Scientist: How does a small protein cover a surface where exposed leucines, valines and tyrosines lie among charged arginines and lysines? That is the problem posed by this OmpR/PhoB-type domain-containing protein from Chloroflexota, and our starting point is a helical minibinder of 91 residues.

The target sequence is: MIVRGRKVVLRPTEYRLLYHLVSNAGRLLTHETLLSKVWGREYRDESHYLRLYITYLRQKLEKDPAHPHYILTERGVGYRFKELADGHK

The starting binder is: GLSPEEEALLSDAEFLARMTPEEIERPRRAAAELAGGEFDEELAENLLEVVLFYLENGEREAIIRAFKAAANGDLKEVKKIRREAKRKANQ

Structure prediction before any mutation:
Amino acid sequence: MIVRGRKVVLRPTEYRLLYHLVSNAGRLLTHETLLSKVWGREYRDESHYLRLYITYLRQKLEKDPAHPHYILTERGVGYRFKELADGHK
Amino acid sequence: GLSPEEEALLSDAEFLARMTPEEIERPRRAAAELAGGEFDEELAENLLEVVLFYLENGEREAIIRAFKAAANGDLKEVKKIRREAKRKANQ
């Protein structure tokens, strides 16, 4: 699948958020953990910042953002990136 | 406004529709302060193309390779992985 002809651009914060999600695919990451990693510890209570950027990422990555396949919500706790094949044997 | 519990029940579309201009701008200003250094847009564009292709094909290893290369600022490696993806797409 080629997407070069379509202008889809990750902003710096979206890049950082996606990195942490994909690097921990399959694992639940709490709001506080993601906020601390992406915005810093002083923002650890700003859950709407995180949700806004999760919404932006879904719009860029998901075929249907209303029914996400990769970026999954654990309501009240945080987010989990779908477990991916890791090339086992 | 809504309580945190009530907000958690909203769909993403409903949540986004309720955001005021200030609620959108505040996290953007905070993010801009954190990104005070150089941001490599070409690296980010190439990385996103790699991620989108390999997500569809379920290849975590290629995605992790691309993120590790990007973390090292290695645009050449990200472009190499992108070329591999384009070749596979043309099979």
């Amino acid at each position: 699948m080629i997407v070069r002809g379509r202008k889809v651009v990750l902003r710096p914060t979206e890049y950082r958020l996606l990195y942490h999600l994909v690097s921990n695919a399959g694992r639940l990451l709490t709001h506080e953990t993601l906020l601390s990693k992406v915005w810093g510890r002083e923002y650890r209570d700003e859950s709407h910042y995180l949700r806004l950027y999760i919404t932006y990422l879904r719009q860029k990555l998901e075929k249907d953002p209303a029914h996400p396949h990769y970026i999954l919500t654990e309501r009240g706790v945080g987010y989990r990136f779908k477990e991916l094949a890791d090339g086992h044997k | 406004g809504l309580s945190p519990e009530e907000e958690a029940l909203l769909s993403d579309a409903e949540f986004l529709a309720r955001m005021t201009p200030e609620e959108i701008e505040r996290p953007r200003r905070a993010a801009a302060e954190l990104a005070g250094g150089e941001f490599d847009e070409e690296l980010a564009e190439n990385l996103l193309e790699v991620v989108l292709f390999y997500l569809e094909n379920g290849e975590r290893e290629a995605i992790i390779r691309a993120f590790k290369a990007a973390a090292n600022g290695d645009l050449k490696e990200v472009k190499k992985i992108r070329r591999e993806a384009k070749r596979k797409a043309n099979q």

Colleague: Every structure and outcome here reflects a computational prediction of the interface, and none is measured at the bench. Each candidate is built from and compared with the template, the best design so far.

Scientist: Binder Arg60, on helix 5, rests against target Leu84 and Asp86. What does the replacement R60Y do?

Colleague: Predicted affinity rises sharply, and this becomes the template. Tyr60 meets target Val22, Ala25, Phe81 and Leu84, and hydrogen bonds to the backbone of Lys82. Covering that nonpolar patch may help in this particular sequence, though distant contacts change too, so the ring's own role is uncertain.

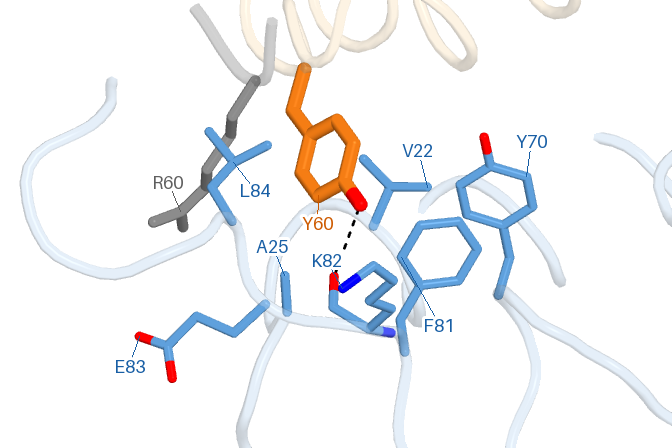
R60Y is shown with the old side chain gray, the new one orange, and target residues including Val22, Phe81 and Leu84 blue. Throughout, dashed lines are the polar contacts of just the one model drawn; some don't hold up in repeat predictions, and the text doesn't count them.

Scientist: On the same helix, Phe67 touches target Tyr15, Leu18 and Tyr19. What about F67L?

Colleague: It is superior by the score, so Leu67 joins Tyr60 in the template. Leucine keeps the same partners, while binder Ile63 gains target Val22 and binder Ile64 gains target Tyr19. A smaller but still substantial hydrophobic side chain probably lets the helix settle more snugly.

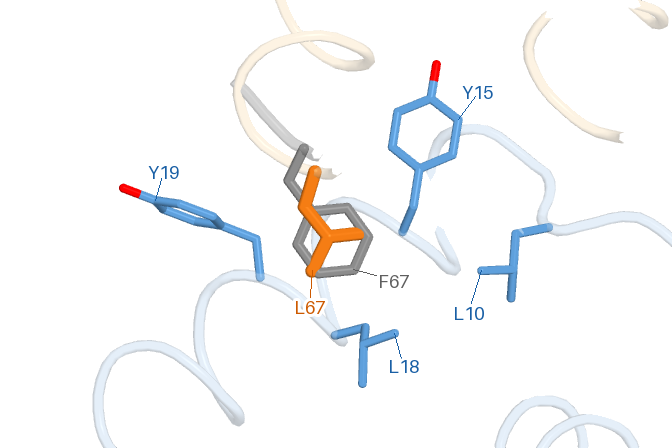
F67L is shown beside target Leu10, Tyr15, Leu18 and Tyr19.

Scientist: A44G removes a methyl group on helix 4 that touches target Val9. Does that matter?

Colleague: Predicted affinity is about level, and the template stands. Gly44 makes a backbone hydrogen bond with target Leu10, which binder Phe39 now also touches. Those gains may offset the missing methyl.

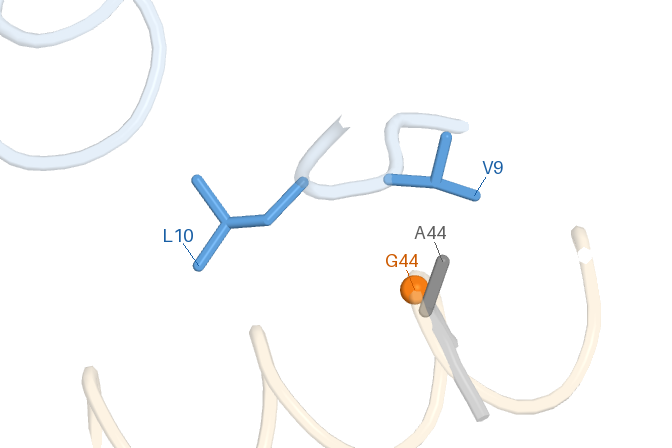
A44G is shown beside target Val9 and Leu10.

Scientist: Binder Tyr60 covers target Val22, Ala25, Phe81, Lys82 and Leu84. What happens with Y60R, now that the binder has Leu67?

Colleague: The candidate is roughly equal by the score, and Tyr60 stays. Of those partners, arginine keeps only Leu84. The contacts do not explain why reversing the earlier gain costs so little. Perhaps Leu67 makes the helix less dependent on position 60.

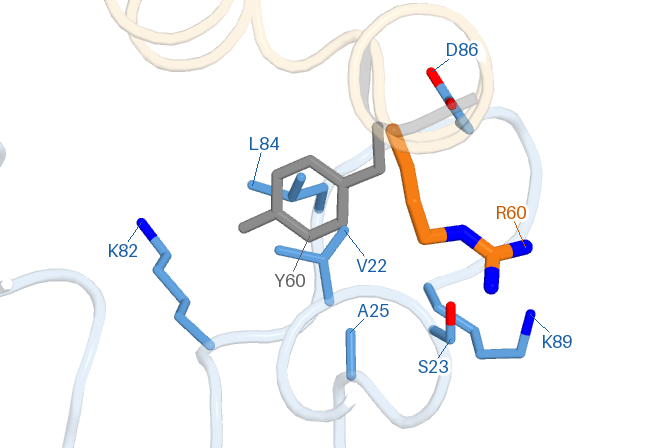
Y60R is shown near target Val22, Lys82, Leu84 and Asp86.

Scientist: Asp12, on binder helix 2, forms salt bridges with target Arg51 and Arg58 and hydrogen bonds with Thr73 and Tyr79. How does D12K fare?

Colleague: It is predicted to diminish binding greatly and is not kept. Lys12 finds no stable partner, the binder shifts, and its Glu7, Leu10 and Ser11 lose their backbone hydrogen bonds to target Arg51. The likely cause is a positive charge facing arginines that previously had a carboxylate to pair with.

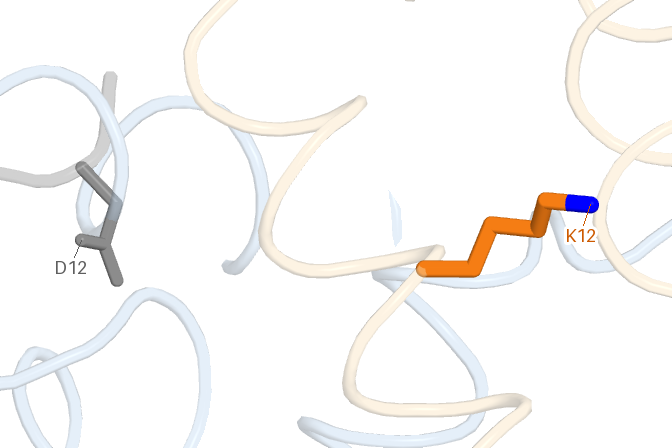
D12K is shown with the old binder laid onto the new pose.

Scientist: Binder Glu59 sits in a loop without lasting target contact. And E59D?

Colleague: Predicted affinity hardly moves, leaving the template as it is. Asp59 also has no regular partner, so shortening the side chain while keeping its charge presumably changes little.

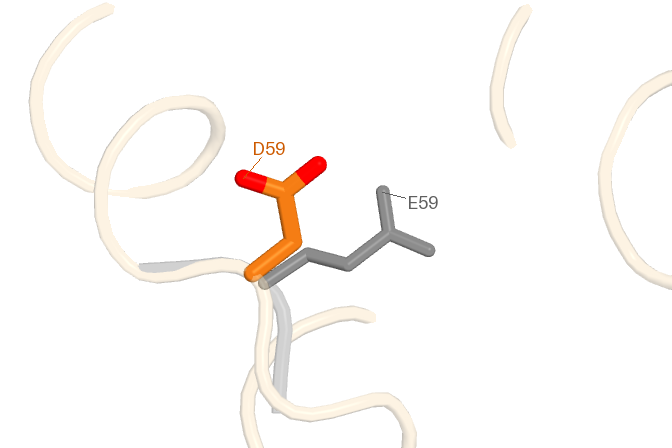
E59D is shown with no target residue close enough to draw.

Scientist: Consider D12V with F15H. Binder Asp12 pairs with the target arginines, and Phe15, also on helix 2, lies against target His48 and Arg51.

Colleague: That candidate is far inferior by the score and is set aside. It cannot be placed reliably on the target, so its contacts are unknown. Losing the carboxylate would fit the D12K result, but the histidine may contribute too.

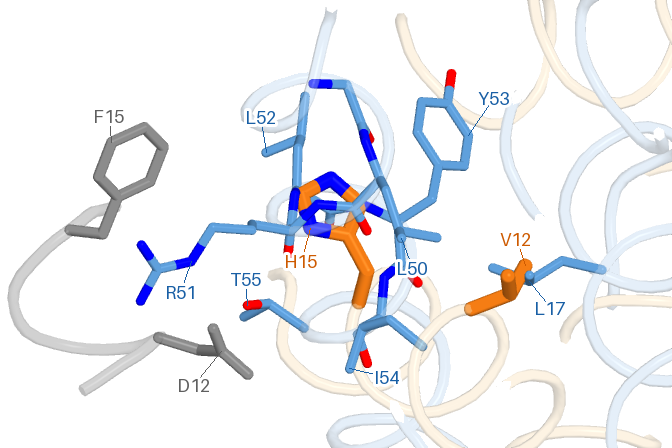
D12V and F15H are laid onto the earlier pose, near target Arg51, Leu52 and Thr55.

Scientist: Y60S puts a small polar group where the binder's tyrosine spans the patch around target Val22, Phe81 and Leu84. What follows?

Colleague: There is no appreciable change in predicted binding, and the template holds. Ser60 touches target Leu84, and the backbones of binder Ser60 and Gly58 hydrogen bond to target Asp86. These bonds may compensate, but the ring again looks dispensable in this background.

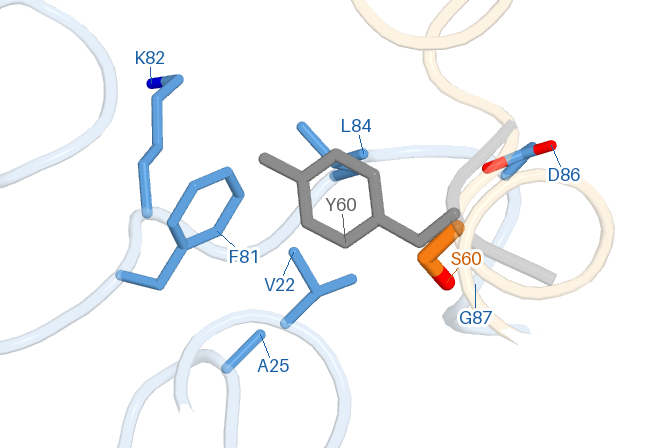
Y60S is shown near target Val22, Phe81, Leu84 and Asp86.

Scientist: On helix 4, Leu43 only grazes target Tyr15, while binder Val51 nestles against target Leu10 and Leu18. What of L43Y with V51A?

Colleague: Predicted affinity falls steeply, and neither is retained. Neither new side chain holds a target contact, and binder Asp12 loses target Tyr79. Alanine plausibly leaves a hydrophobic gap, although its effect cannot be separated from that of Tyr43.

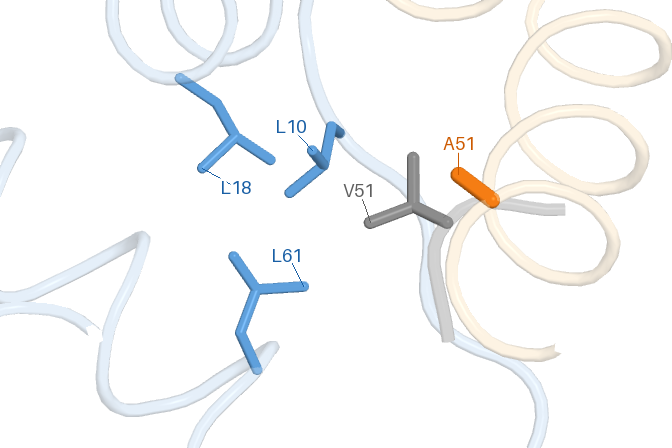
V51A is shown beside target Leu10, Leu18 and Leu61.

Scientist: The binder's own Leu10, in a loop, hydrogen bonds through its backbone to target Arg51. How does L10V compare?

Colleague: It is about even by the score, so leucine remains. Val10 lacks that bond, and binder Glu7 also loses its backbone bond to target Arg51. This suggests that those particular bonds contribute little.

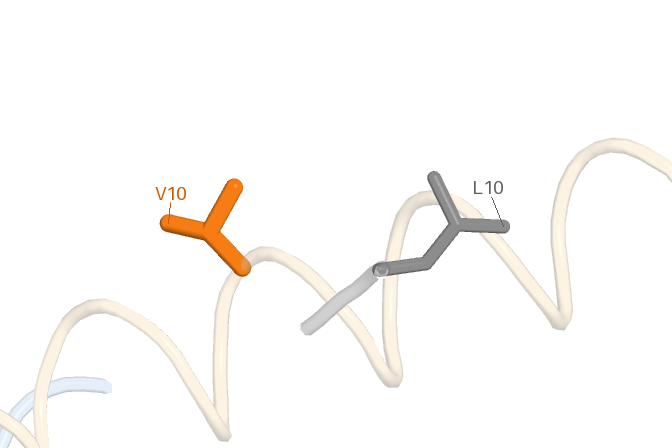
L10V is shown with the old binder laid onto the new pose.

Scientist: Take A8L with I63W. Ala8, on helix 1, brushes target Arg51 and Gly76, and Ile63, on helix 5, touches target Val22.

Colleague: Together they are predicted to diminish binding severely, and both are dropped. Leu8 reaches target Arg75 and Gly76, and binder Trp63 meets target Leu18, Val22 and Phe81. However, binder Asp12 loses target Tyr79, and binder Met19 loses target His48. The added bulk may disturb the overall fit, but the contacts give no clear account of so large a loss.

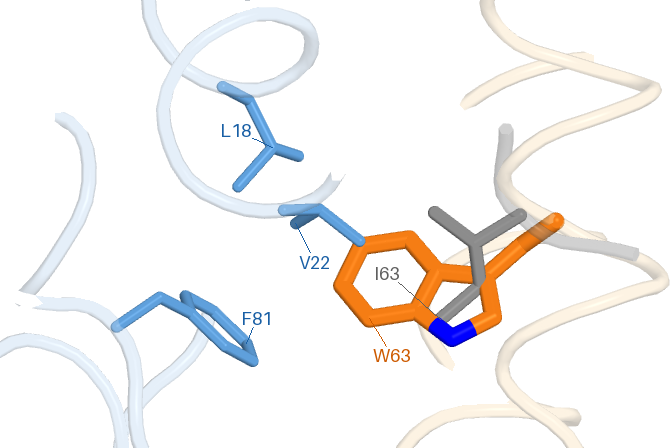
I63W is shown beside target Leu18, Val22 and Phe81.

Scientist: What about S11W with A44V? The backbone of binder loop residue Ser11 bonds to target Arg51, and binder Ala44 sits against target Val9.

Colleague: Predicted affinity falls a long way, so the template is unchanged. No trustworthy bound arrangement emerges. Either larger side chain could crowd the interface, and valine suits a helix less well than alanine, but neither can be singled out.

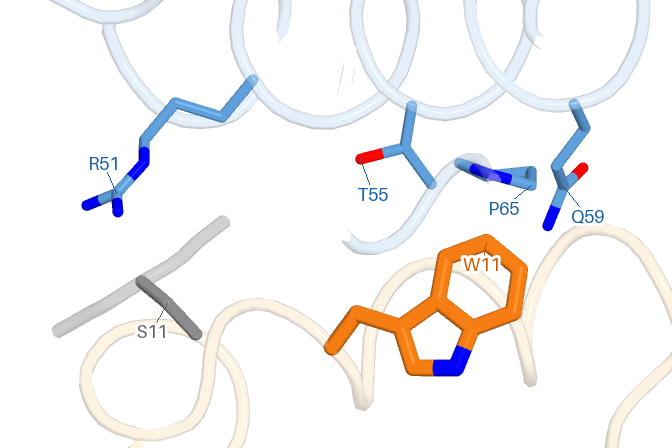
S11W is laid onto the earlier pose, near target Arg51, Thr55, Gln59 and Pro65.

Scientist: Ile64, on helix 5, contacts target Tyr19, Val22 and Ser23. Where does I64Y land?

Colleague: It is inferior by the score, and isoleucine stays. Tyr64 hydrogen bonds to target Tyr19 and still touches Ser23, but gives up Val22. An added polar bond probably does not repay the loss of a compact nonpolar fit.

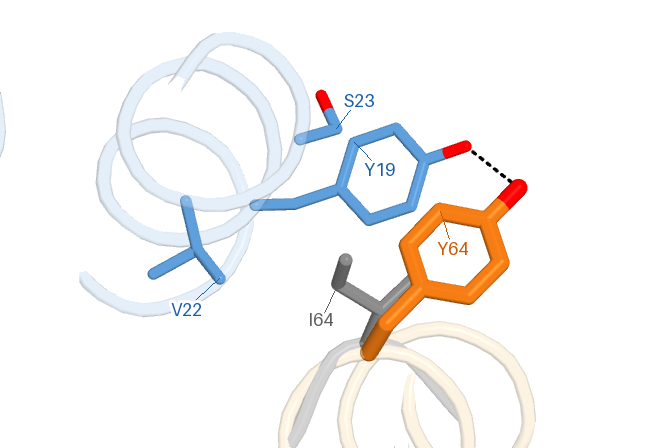
I64Y is shown beside target Tyr19, Val22 and Ser23.

Scientist: Leu48, on helix 4, lies along target Val8, Val9 and Leu10. What does L48Y bring?

Colleague: Predicted affinity stays much the same, as does the template. Tyr48 keeps those partners and reaches target Lys60, bonding to its backbone, while binder Leu55 loses target Leu61. There seems to be room for a ring, with gains and losses balancing.

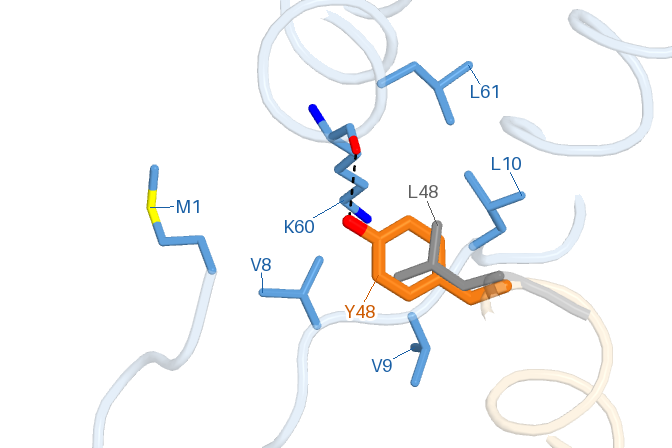
L48Y is shown near target Val8, Val9, Leu10 and Lys60.

Scientist: Suppose F15H comes with M19Q. Binder Phe15 touches target His48 and Arg51, and Met19, in a binder loop, also touches that histidine.

Colleague: The pair is predicted to diminish binding and is not adopted. Neither new residue keeps hold of the target, the binder moves, and its backbone bonds to target Arg51 disappear. Nonpolar side chains here may help seat this region, though the share of each is unresolved.

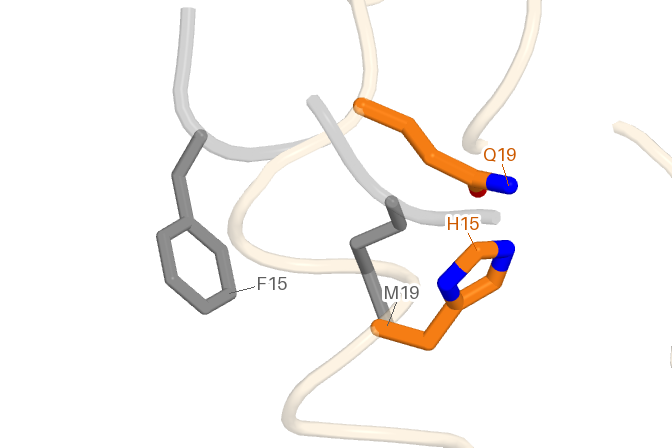
F15H and M19Q are shown with the old binder laid onto the new pose.

Scientist: How about L47Y with L67A? Leu47, on helix 4, meets target Leu10 and Tyr15, and binder Leu67 covers target Tyr15, Leu18 and Tyr19.

Colleague: By the score it is greatly inferior, so both leucines remain. Ala67 makes no persistent contact, and binder Tyr47 lies against target Tyr19 and Val22 instead. I infer that the hydrophobic center is rearranged unfavorably, through either replacement or both.

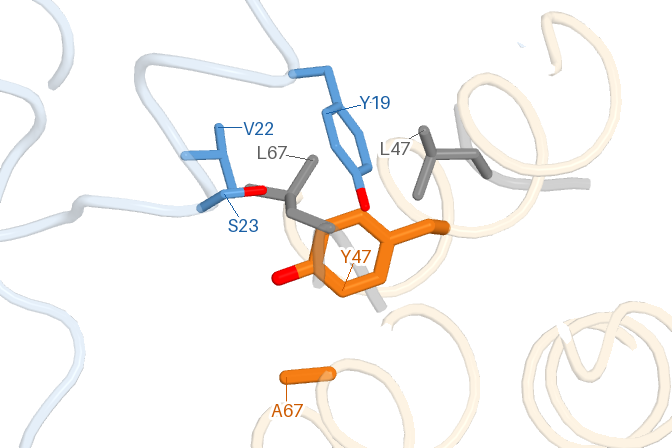
L47Y and L67A are shown near target Tyr19, Val22 and Ser23, with the old binder laid onto the new pose.

Scientist: Returning to binder Leu48, beside target Val8, Val9 and Leu10, what does L48F do?

Colleague: It is essentially tied by the score and is not carried forward. Phe48 adds target Met1 and Lys60, while binder Leu47 loses target Leu10 and binder Leu52 loses target Leu61. As with tyrosine, the ring appears to trade one contact for another.

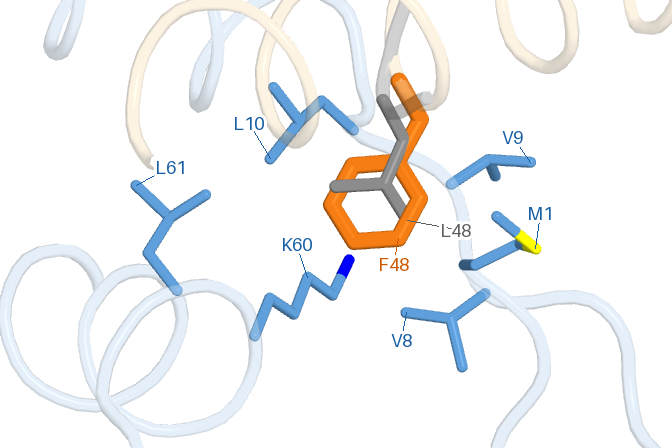
L48F is shown near target Met1, Val8, Val9, Leu10 and Lys60.

Scientist: And Y60I with A71M, both on helix 5? Tyr60 covers the patch around target Val22 and Leu84 and bonds to the Lys82 backbone, while binder Ala71 scarcely reaches target Tyr15.

Colleague: The combination is predicted to boost binding and becomes the template. Ile60 retains target Val22 and Leu84, and binder Met71 extends across target Tyr15, Arg16 and Tyr19. Elsewhere, binder Phe15 and Met19 gain target Leu52, and binder Asp12 exchanges target Tyr79 for Thr55. Methionine's reach is a plausible benefit, but neither replacement appears alone, so the credit belongs to the pair.

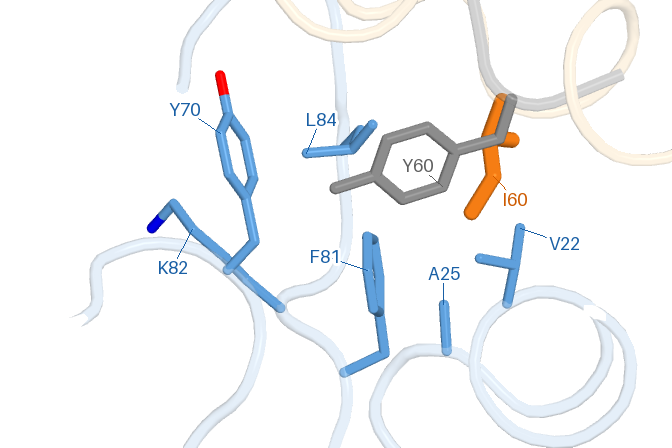
Y60I is shown near target Val22, Ala25, Phe81 and Leu84.

Scientist: Which candidate ranks highest overall?

Colleague: That one, which differs from the start by R60I, F67L and A71M. It is far superior to the start by the score, and its interface is modelled with confidence.

Its sequence is: GLSPEEEALLSDAEFLARMTPEEIERPRRAAAELAGGEFDEELAENLLEVVLFYLENGEIEAIIRALKAAMNGDLKEVKKIRREAKRKANQ

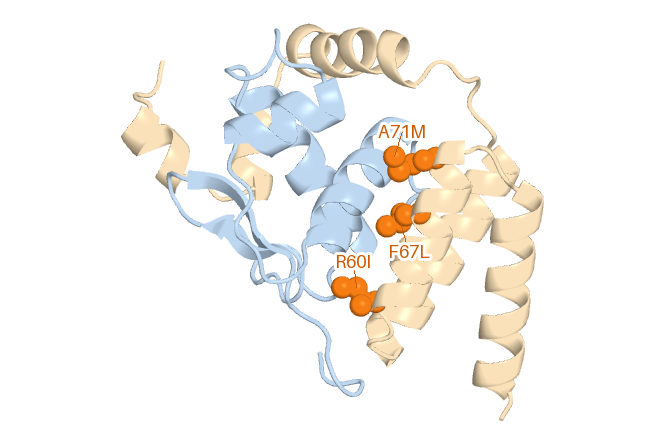
The whole final complex is shown with the target pale blue, the binder pale orange, and side chains that differ from the start as orange spheres.

Scientist: So what does this target want from a binder?

Colleague: The predictions favor an acidic anchor and a closely fitted hydrophobic face. Binder Asp12 supplies the anchor against target Arg51 and Arg58, with the binder's nonpolar Phe15 and Met19 nearby on target Leu52. Binder positions 47, 51, 63, 64 and 67 do best with medium aliphatic side chains over target Leu10, Tyr15, Leu18, Tyr19 and Val22. Methionine at binder position 71 is favored together with isoleucine at 60. Position 48 tolerates aromatic rings, 44 accepts alanine or glycine, and 60 is permissive once Leu67 is present.

They disfavor a positive charge at binder position 12 and tyrosine at 64. With less certainty, because the replacements come in pairs, they also argue against making 15 and 19 polar, shrinking 51 or 67 to alanine, and adding bulk at 8, 11, 43, 44, 47 or 63.